# Fitting an antibody Fv to a Burkholderiales acyl carrier protein

An arginine in a surface loop is the landmark of this site on an acyl carrier protein from Burkholderiales, and the starting antibody Fv surrounds it with charged side chains. Beside the loop lie helices that offer both nonpolar surface and further charges. Every structure and every effect on binding described here comes from a prediction model, so treat each as a plausible guess that has not been measured.

Target sequence: MTTTTLAGIRQAVIDSVQAIAPEADFAALDPRRPFREELDLDSFDFLNVLIELHARLGVEIPEADYARVGTLEALLAYLAARLDARSGP

Starting Fv: VH: QVHLQQSGAELMKPGASVKISCKATGYNIAIYSTEWVKQRPGHGLEWLGEINPLLEYTHYNEKFKGKATFTTDTSSNTAYMQLSSLTSEDSAVYYCSRDVPEIGMDYWGQGTSVTVSS VL: DIVMTQATPSIPVTPGESVSISCRSNKSLLDSMGNTLLYWFLQRPGQSPRLLIFRASNRFSGVPDRFSGSGSGTAFTLRISRVEAADVGIYFCLQSLERPATFGAGTKLELK

A model of the two together, with the target as the first chain:
């Protein structure tokens, strides 16, 4: 029922990261640097962010793709592509 | 099929401004960064900066801050670069390119020649 | 800014020969995720640049397997086996580890 817009994807990522790191400041994040380093997240925290994203967007990111989604830029592009492939008229 | 179509060549007077368009087909420009690159005759390539609408992110090379301004019109799937206060140093070919995470600047526009004359 | 150096401005070649083009950076291009953010482009005469190699060693789609990239850290090589006439042009390396992204000055490949 929710049409997944680009703004909606960005907000879901923000919300998922803030569920794990509540004081994250997205305006200060460098979108091309690994957000684990920017936010001092360990590998368990990273997995929890992906679990939150799955709950919000219905997209499960397989372990083989973890290296492709380590920056905010890459994660948003990945989710947009995955959700566009599910969307149709 | 991904394609970036740039506006045509421009002959400009010093002090004027020019706006170059870069129309994307085959993908949504809001999702990926659009990179801008300058090439002067006999010189190499210089990165001017980038804009990404999804990230709400714009970054300018400090050498060109105040000279170049990037915008996008997502409804027309078009990126723009404006060059202000033109001088002979701005005479160059300017490229737009798509930057895909993991892969980089995979598709480039055909280039727009800007010539600033006295 | 990261300085990219292509020390050889021009290399004359005969079709069928193999050639190597070097690029060095003044800083390691390895990021914390283990990716080396070094890219190779070809600009044929009168054309826009074309991506050949991404992340030091990966061939972009449609690039012939006679092109290969290697290197790590601060020193990189693009190798072209069995050079063809269509390979003439200027080869640029690019780093995208830090902003501003920076290109090498280019190495022109030209027929003898």
């Amino acid at each position: 029922m929710t049409t997944t817009t680009l703004a909606g994807i960005r907000q879901a990522v923000i919300d998922s990261v803030q569920a794990i790191a509540p004081e994250a400041d997205f305006a200060a994040l460098d979108p091309r640097r690994p957000f684990r380093e920017e936010l001092d997240l360990d590998s368990f925290d990273f997995l929890n962010v992906l679990i939150e994203l799955h709950a919000r967007l219905g997209v499960e990111i397989p372990e083989a793709d973890y290296a492709r989604v380590g920056t905010l830029e890459a994660l948003l592009a990945y989710l947009a592509a995955r959700l566009d492939a599910r969307s149709g008229p | 099929q991904v394609h970036l179509q740039q506006s045509g060549a421009e002959l400009m007077k010093p002090g004027a401004s020019v706006k170059i368009s870069c129309k994307a087909t085959g993908y949504n420009i809001a999702i990926y960064s659009t990179e801008w690159v300058k090439q002067r005759p006999g010189h190499g390539l210089e990165w001017l900066g980038e804009i990404n609408p999804l990230l709400e992110y714009t970054h300018y090379n400090e050498k060109f801050k105040g000279k170049a301004t990037f915008t996008t019109d997502t409804s027309s799937n078009t990126a723009y670069m404006q060059l202000s206060s033109l001088t002979s140093e701005d005479s160059a070919v300017y490229y737009c390119s798509r930057d895909v995470p993991e892969i980089g600047m995979d598709y480039w526009g055909q280039g727009t020649s800007v010539t600033v004359s006295s | 800014d990261i300085v990219m150096t292509q020390a050889t401005p021009s290399i004359p070649v005969t079709p069928g020969e193999s050639v190597s083009i070097s690029c060095r950076s003044n800083k390691s291009l390895l990021d914390s995720m283990g990716n080396t953010l070094l890219y190779w482009f070809l600009q044929r005469p009168g054309q826009s640049p074309r991506l050949l190699i991404f992340r030091a060693s990966n061939r972009f789609s449609g690039v012939p397997d006679r092109f290969s990239g290697s290197g790590s850290g601060t020193a990189f090589t693009l190798r072209i086996s069995r050079v063809e006439a269509a390979d003439v042009g200027i080869y640029f390396c690019l780093q995208s580890l830090e902003r501003p992204a920076t290109f090498g000055a280019g190495t022109k490949l030209e027929l003898k």

Numbering runs sequentially along each chain and follows no antibody scheme. In the starting model, the target's loop arginine, Arg32, forms salt bridges with heavy-chain Glu35, Glu50 and Asp99. The heavy-chain CDR-H2 loop covers the target's Leu6, Arg10, Pro31 and Leu76, while the light-chain CDR-L1 loop reaches its Pro34 and Glu37.

Each mutant is built on the best design so far, called the reference, and is compared with it.

## 1. Light-chain p.Arg99Glu

For this binder, light-chain p.Arg99Glu is predicted to hinder binding severely. The original CDR-L3 arginine lies against the target's Arg32, placing like charges together, and glutamate replaces that pairing with a salt bridge.

The new contact looks favorable, so it does not explain the loss. One possibility is that another carboxylate overloads a region already rich in heavy-chain acids. The starting design remains the reference.

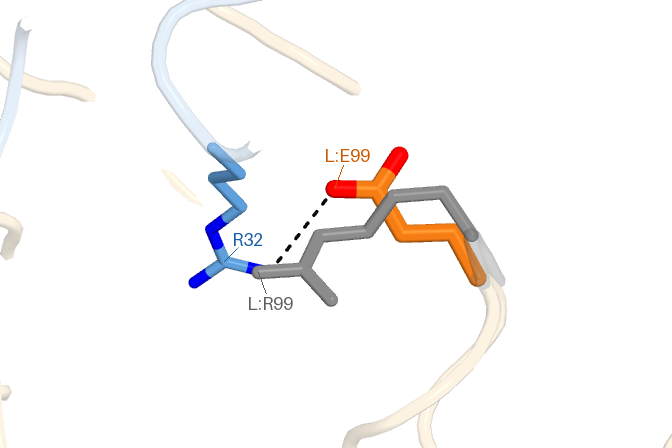
Light-chain p.Arg99Glu beside the target's Arg32, with the old side chain in gray, the new one in orange and target residues in blue. Throughout, dashed lines are the polar contacts of just the one model drawn; the text follows the consensus of the predictions, so the two can differ.

## 2. Heavy-chain p.Asp99Glu

With heavy-chain p.Asp99Glu, the modelled hold on the target is neither tighter nor looser. This CDR-H3 aspartate pairs with the target's Arg32 but also sits near the target's negatively charged Glu73. The longer glutamate keeps both relationships and adds packing against Arg32. Elsewhere, light-chain Arg99 gains a salt bridge to the target's Asp30.

Lengthening the acid apparently leaves the balance of attraction and repulsion much as it was. The mutation is not kept.

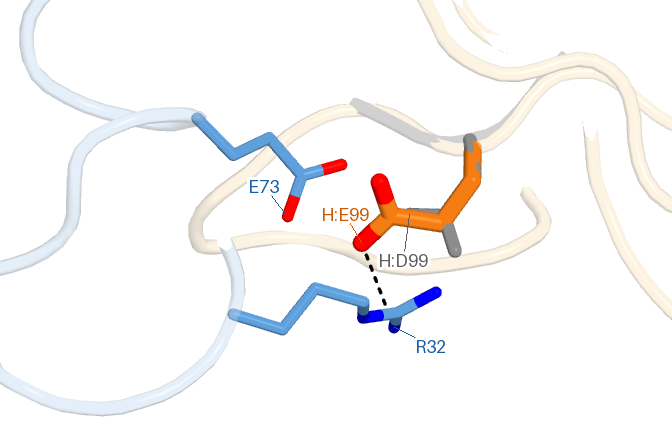
Heavy-chain p.Asp99Glu with the target's Arg32 and Glu73.

## 3. Heavy-chain p.Leu54Phe and p.Tyr57Trp

The mutant combining heavy-chain p.Leu54Phe and p.Tyr57Trp has enhanced predicted affinity. Both positions lie in CDR-H2. Leucine at 54 touches the target's Leu6 and Leu76, and phenylalanine extends that coverage to Ile9, Arg10 and Ala80 while preserving a backbone hydrogen bond to Arg10. Tryptophan at 57 rests on the target's Pro31, as tyrosine did. Light-chain Arg99 gains the salt bridge to the target's Asp30, and heavy-chain Ile31 loses contact with its Ala80.

Larger aromatic rings plausibly bury more nonpolar surface, although this mutant cannot divide the credit between them. Both mutations enter the reference.

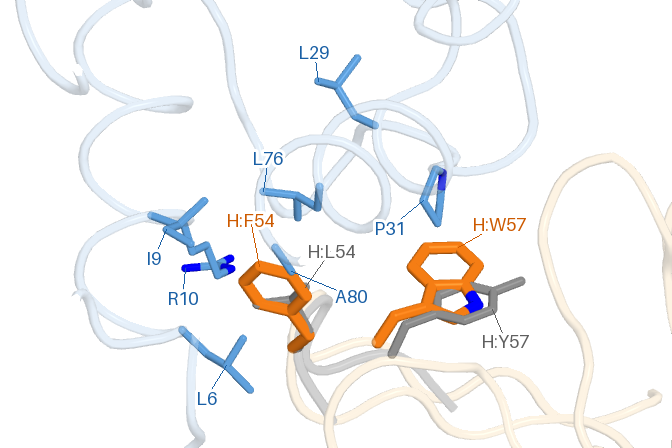
Heavy-chain p.Leu54Phe and p.Tyr57Trp with the target's Leu6, Ile9, Arg10, Pro31, Leu76 and Ala80.

## 4. Light-chain p.Met33Leu

The binder carrying light-chain p.Met33Leu matches the reference in predicted binding. Methionine in CDR-L1 sits against the target's Pro34 and Gly70, and leucine meets the same residues. Either nonpolar side chain seems adequate for this surface, and methionine stays.

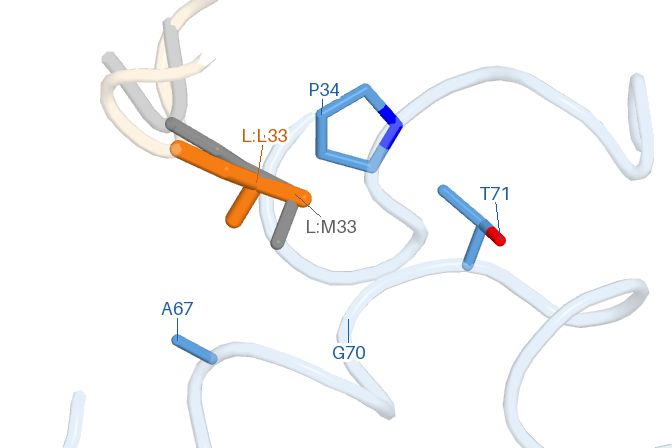
Light-chain p.Met33Leu near the target's Pro34, Ala67, Gly70 and Thr71.

## 5. Heavy-chain p.Glu56Trp

Heavy-chain p.Glu56Trp is expected to hinder binding greatly. The CDR-H2 glutamate both lies along the target's Arg10 and forms a salt bridge with it. Tryptophan retains the packing but has no charge to offer. Heavy-chain Phe54 also slips off the target's Ala80, while heavy-chain Glu50 and light-chain Ser32 gain packing on its Arg32 and Glu37, respectively.

The likeliest reading is that Arg10 needs a charge partner, for which a large ring is a poor substitute. Glutamate is retained.

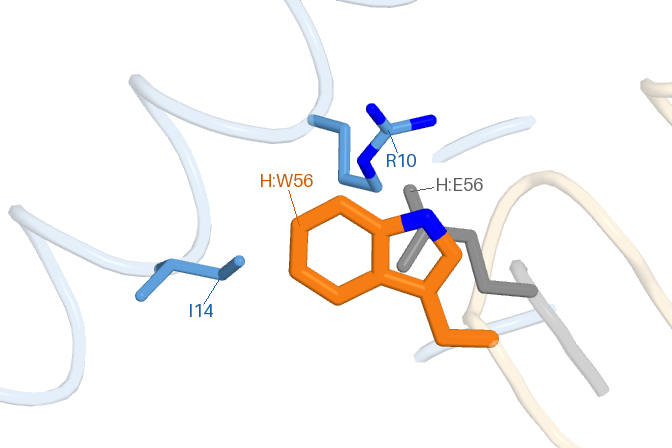
Heavy-chain p.Glu56Trp with the target's Arg10 and Ile14.

## 6. Heavy-chain p.Asp99Ser

With heavy-chain p.Asp99Ser, the computed hold on the target is tighter. Serine exchanges the aspartate's salt bridge and packing on the target's Arg32 for a hydrogen bond, and it removes the negative charge near the target's Glu73. The gain comes even though heavy-chain Glu102 loses its contacts with the target's Arg68.

Aspartate and glutamate perform alike here, which suggests that their shared charge is the liability. A small hydroxyl side chain can engage Arg32 without repelling Glu73, while heavy-chain Glu35 and Glu50 still supply countercharge. Ser99 joins the reference.

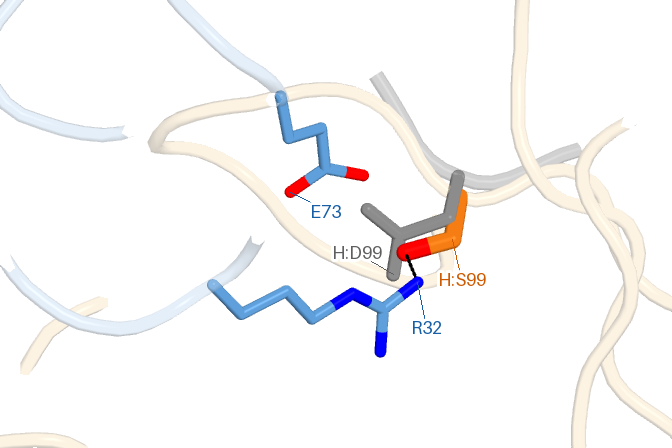
Heavy-chain p.Asp99Ser with the target's Arg32 and Glu73.

## 7. Heavy-chain p.Asn28Arg and light-chain p.Arg99Ser

Together, heavy-chain p.Asn28Arg and light-chain p.Arg99Ser reduce predicted affinity. In CDR-H1, the asparagine's hydrogen bond to the target's Ser87 gives way to one between arginine and the backbone of Ala85, also near the target's C-terminus. Serine at light-chain 99 makes no lasting target contact, so both the Asp30 salt bridge and the like-charge pairing with Arg32 disappear. Heavy-chain Glu50 gains packing on that same arginine.

Losing the salt bridge may outweigh the relief from repulsion, but either mutation could be responsible. Neither is kept.

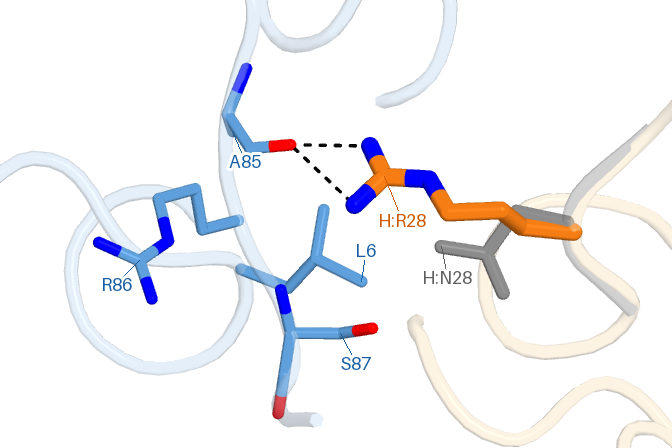
Heavy-chain p.Asn28Arg near the target's Leu6, Ala85, Arg86 and Ser87.

## 8. Heavy-chain p.Ser33Val and light-chain p.Arg99Tyr

The binder carrying heavy-chain p.Ser33Val and light-chain p.Arg99Tyr underperforms the reference in modelled binding. The CDR-H1 serine hydrogen-bonds to the target's Arg32 and Glu73, whereas valine only grazes Glu73. Tyrosine at light-chain 99 lies against the target's Asp30 and Arg32 without forming a salt bridge. Heavy-chain Ser99 also loses its hydrogen bond to Arg32, while heavy-chain Trp57 picks up the target's Leu29.

The pair trades polar bonds for packing, which probably suits this charged area poorly. The separate costs are unknown, and both mutations are dropped.

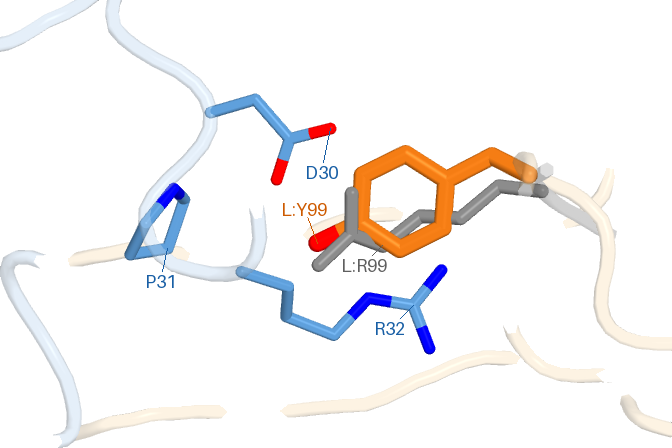
Light-chain p.Arg99Tyr with the target's Asp30, Pro31 and Arg32.

## 9. Light-chain p.Met33Leu and p.Leu97Tyr

For this binder, light-chain p.Met33Leu with p.Leu97Tyr is predicted to be binding-neutral. Methionine at 33 now touches only the target's Pro34, and leucine reaches Gly70 as well. In CDR-L3, Leu97 has no persistent target contact, and tyrosine merely brushes the target's Arg33. These peripheral additions seem too small to matter, and the reference is unchanged.

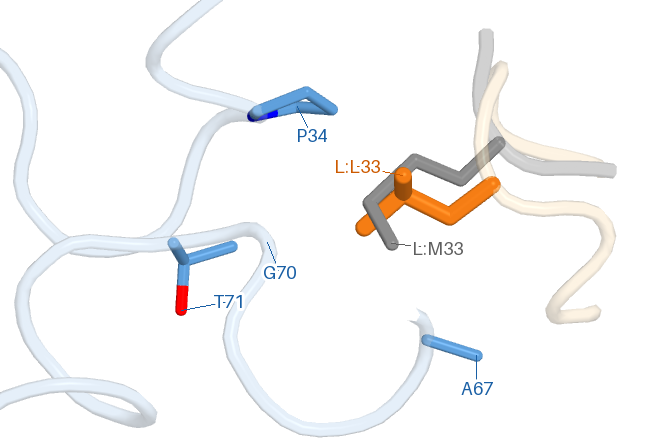
Light-chain p.Met33Leu beside the target's Pro34, Ala67, Gly70 and Thr71.

## 10. Heavy-chain p.Phe54Leu and light-chain p.Leu97Tyr

Combining heavy-chain p.Phe54Leu with light-chain p.Leu97Tyr leaves the predicted hold about as tight as before. Leucine keeps the target's Leu6 and Leu76 but gives up packing on Ile9, Arg10 and Ala80. The tyrosine now makes a backbone hydrogen bond with the target's Arg33.

Either leucine covers the essential part of the patch, or the new bond offsets a loss. Phenylalanine's wider reach is therefore not indispensable in this setting. Neither mutation is carried forward.

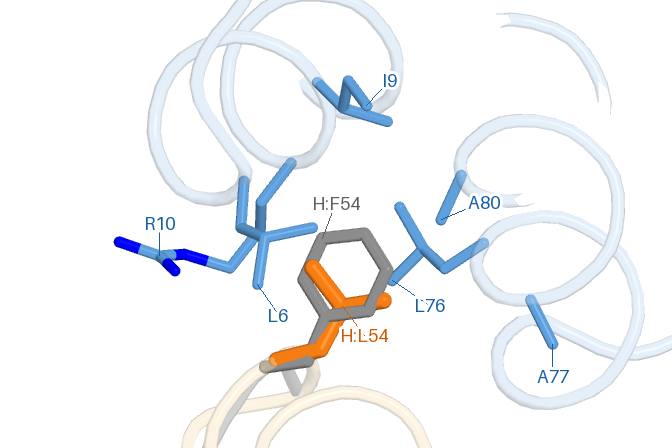
Heavy-chain p.Phe54Leu with the target's Leu6, Ile9, Arg10, Leu76, Ala77 and Ala80.

## 11. Heavy-chain p.Phe54Ser and light-chain p.Leu97Ala

The mutant with heavy-chain p.Phe54Ser and light-chain p.Leu97Ala has reduced computed affinity. Of the target patch that phenylalanine covers, serine reaches only Leu6. Alanine at light-chain 97 makes just a glancing contact with the target's Arg33. Heavy-chain Glu50 gains packing on the target's Arg32 and heavy-chain Glu102 recovers its salt bridge to Arg68, without making up the difference.

A small polar residue probably leaves the hydrophobic patch poorly covered, though the alanine may also contribute. The reference stands.

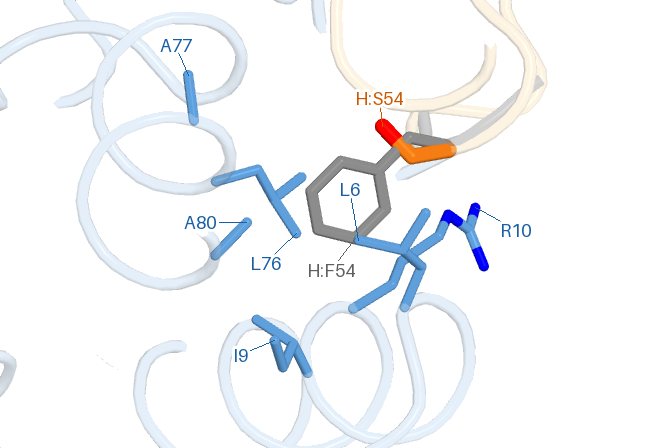
Heavy-chain p.Phe54Ser with the target's Leu6, Ile9, Arg10, Leu76, Ala77 and Ala80.

## 12. Light-chain p.Met33Leu

Carrying light-chain p.Met33Leu alone, the present binder matches the reference in expected binding. Leucine again adds the target's Gly70 to the Pro34 contact, and heavy-chain Glu102 regains its salt bridge to the target's Arg68. A longer list of contacts need not mean a better predicted binder. Methionine remains.

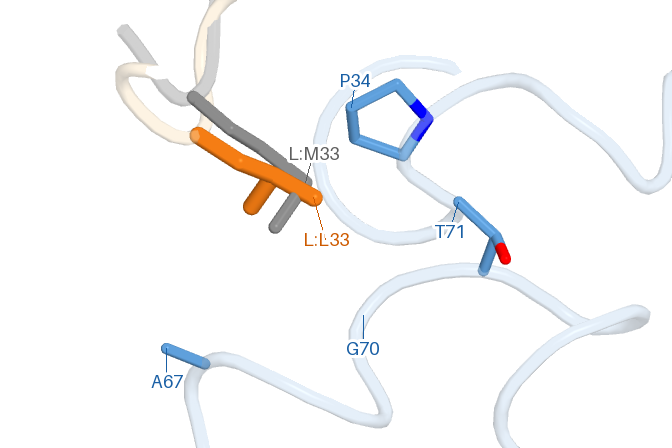
Light-chain p.Met33Leu with the target's Pro34, Ala67, Gly70 and Thr71.

## 13. Heavy-chain p.Phe54Leu and p.Trp57Tyr

Heavy-chain p.Phe54Leu with p.Trp57Tyr is predicted to hinder binding sharply. These mutations restore the starting CDR-H2. Position 54 retreats to the target's Leu6 and Leu76. At 57, tryptophan spans the target's Asp30 and Pro31, whereas tyrosine touches only Pro31.

Leucine at 54 is tolerated in mutant 10, which suggests that tryptophan matters, or that shrinking both side chains is especially costly. Mutant 10 also carries a light-chain mutation, so the comparison does not isolate tryptophan. Phe54 and Trp57 stay.

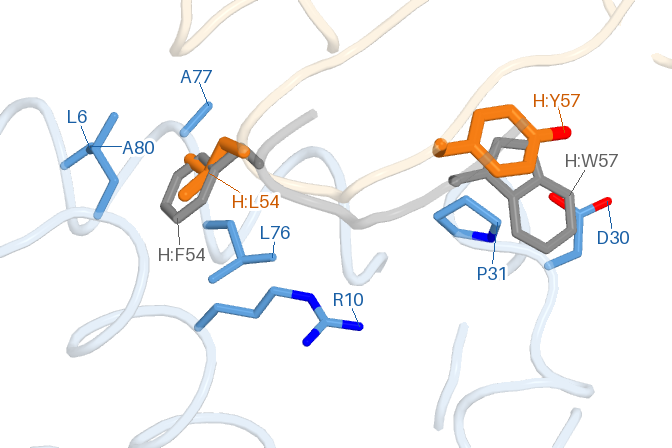
Heavy-chain p.Phe54Leu and p.Trp57Tyr with the target's Leu6, Arg10, Asp30, Pro31, Leu76 and Ala80.

## 14. Heavy-chain p.Ile29Val and p.Leu55Thr

With heavy-chain p.Ile29Val and p.Leu55Thr, the modelled hold on the target is tighter. Position 29 in CDR-H1 has no stable target contact before or after. In CDR-H2, threonine keeps the leucine's packing on the target's Pro31 and Glu73, gives up Leu72 and Leu76, and adds a backbone hydrogen bond with Arg10. Heavy-chain Glu50 gains packing on the target's Arg32, and heavy-chain Glu102 recovers both packing and a salt bridge with its Arg68.

The smaller threonine may let the loop settle more comfortably, while valine could act indirectly through the antibody's own packing. Their effects cannot be separated, and both enter the reference.

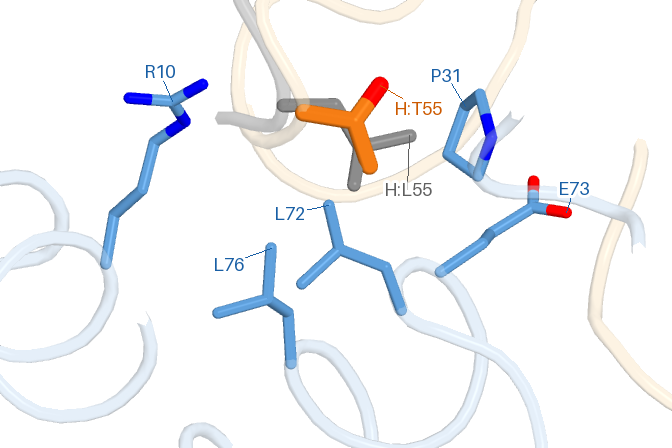
Heavy-chain p.Leu55Thr with the target's Arg10, Pro31, Leu72, Glu73 and Leu76.

## 15. Light-chain p.Ser32Asn

Light-chain p.Ser32Asn is an affinity-neutral change in the prediction. The CDR-L1 serine hydrogen-bonds to the target's Glu37. Asparagine preserves that bond and adds packing on the same residue, while neighboring light-chain Met33 loses the target's Gly70. Either polar donor appears to serve, and serine is retained.

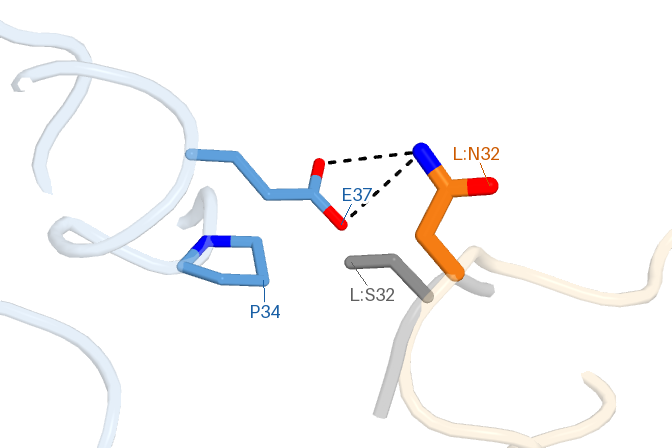
Light-chain p.Ser32Asn with the target's Pro34 and Glu37.

## The final design

Mutant 14 is the best design overall. It carries heavy-chain p.Ile29Val, p.Leu54Phe, p.Leu55Thr, p.Tyr57Trp and p.Asp99Ser, with the light chain unchanged. Its predicted binding is far better than that of the starting Fv, and its interface is modelled with confidence.

Final Fv: VH: QVHLQQSGAELMKPGASVKISCKATGYNVAIYSTEWVKQRPGHGLEWLGEINPFTEWTHYNEKFKGKATFTTDTSSNTAYMQLSSLTSEDSAVYYCSRSVPEIGMDYWGQGTSVTVSS VL: DIVMTQATPSIPVTPGESVSISCRSNKSLLDSMGNTLLYWFLQRPGQSPRLLIFRASNRFSGVPDRFSGSGSGTAFTLRISRVEAADVGIYFCLQSLERPATFGAGTKLELK

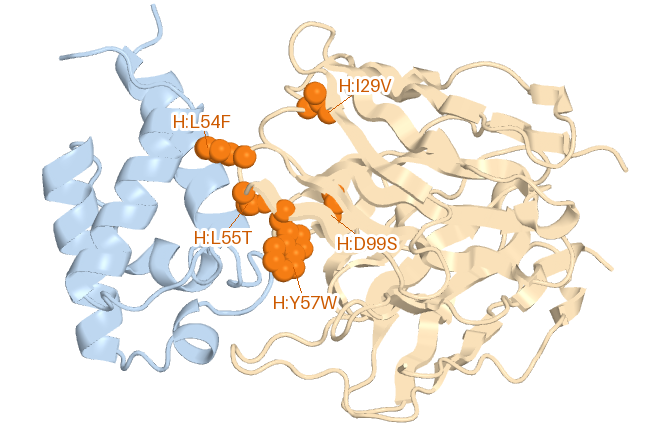
The final complex, with the target in pale blue, the binder in pale orange and side chains that differ from the start as orange spheres.

## What this target wants from a binder

Around the target's Arg32, the predictions favor a balance of charged and neutral polar partners. Heavy-chain Glu35 and Glu50 supply salt bridges, while heavy-chain Ser33 and Ser99 supply hydrogen bonds without putting an acid beside the target's Glu73. Light-chain Arg99 pairs with the target's Asp30 and appears worth keeping despite its closeness to Arg32, since every mutant that replaces it is predicted to bind less well.

In CDR-H2, the predictions favor Phe54 over the target's Leu6 and Leu76 patch together with Trp57 on its Asp30 and Pro31. Between them, they favor the compact Thr55, tested only alongside heavy-chain Val29, and an acidic Glu56 facing the target's Arg10. Heavy-chain Pro101 and Glu102 complete the modelled interface at the target's Glu73, Ala74, Ala77 and Arg68, though neither is varied here. The light-chain edge is more tolerant, accepting serine or asparagine at 32 and methionine or leucine at 33.

The predictions argue against an acid at position 99 of either chain, against trading heavy-chain Glu56 for a bulky neutral ring, and against shrinking both CDR-H2 aromatics at once. More tentatively, because these changes come only in pairs, they disfavor a small polar residue at heavy-chain 54 and the loss of the hydroxyl at heavy-chain 33.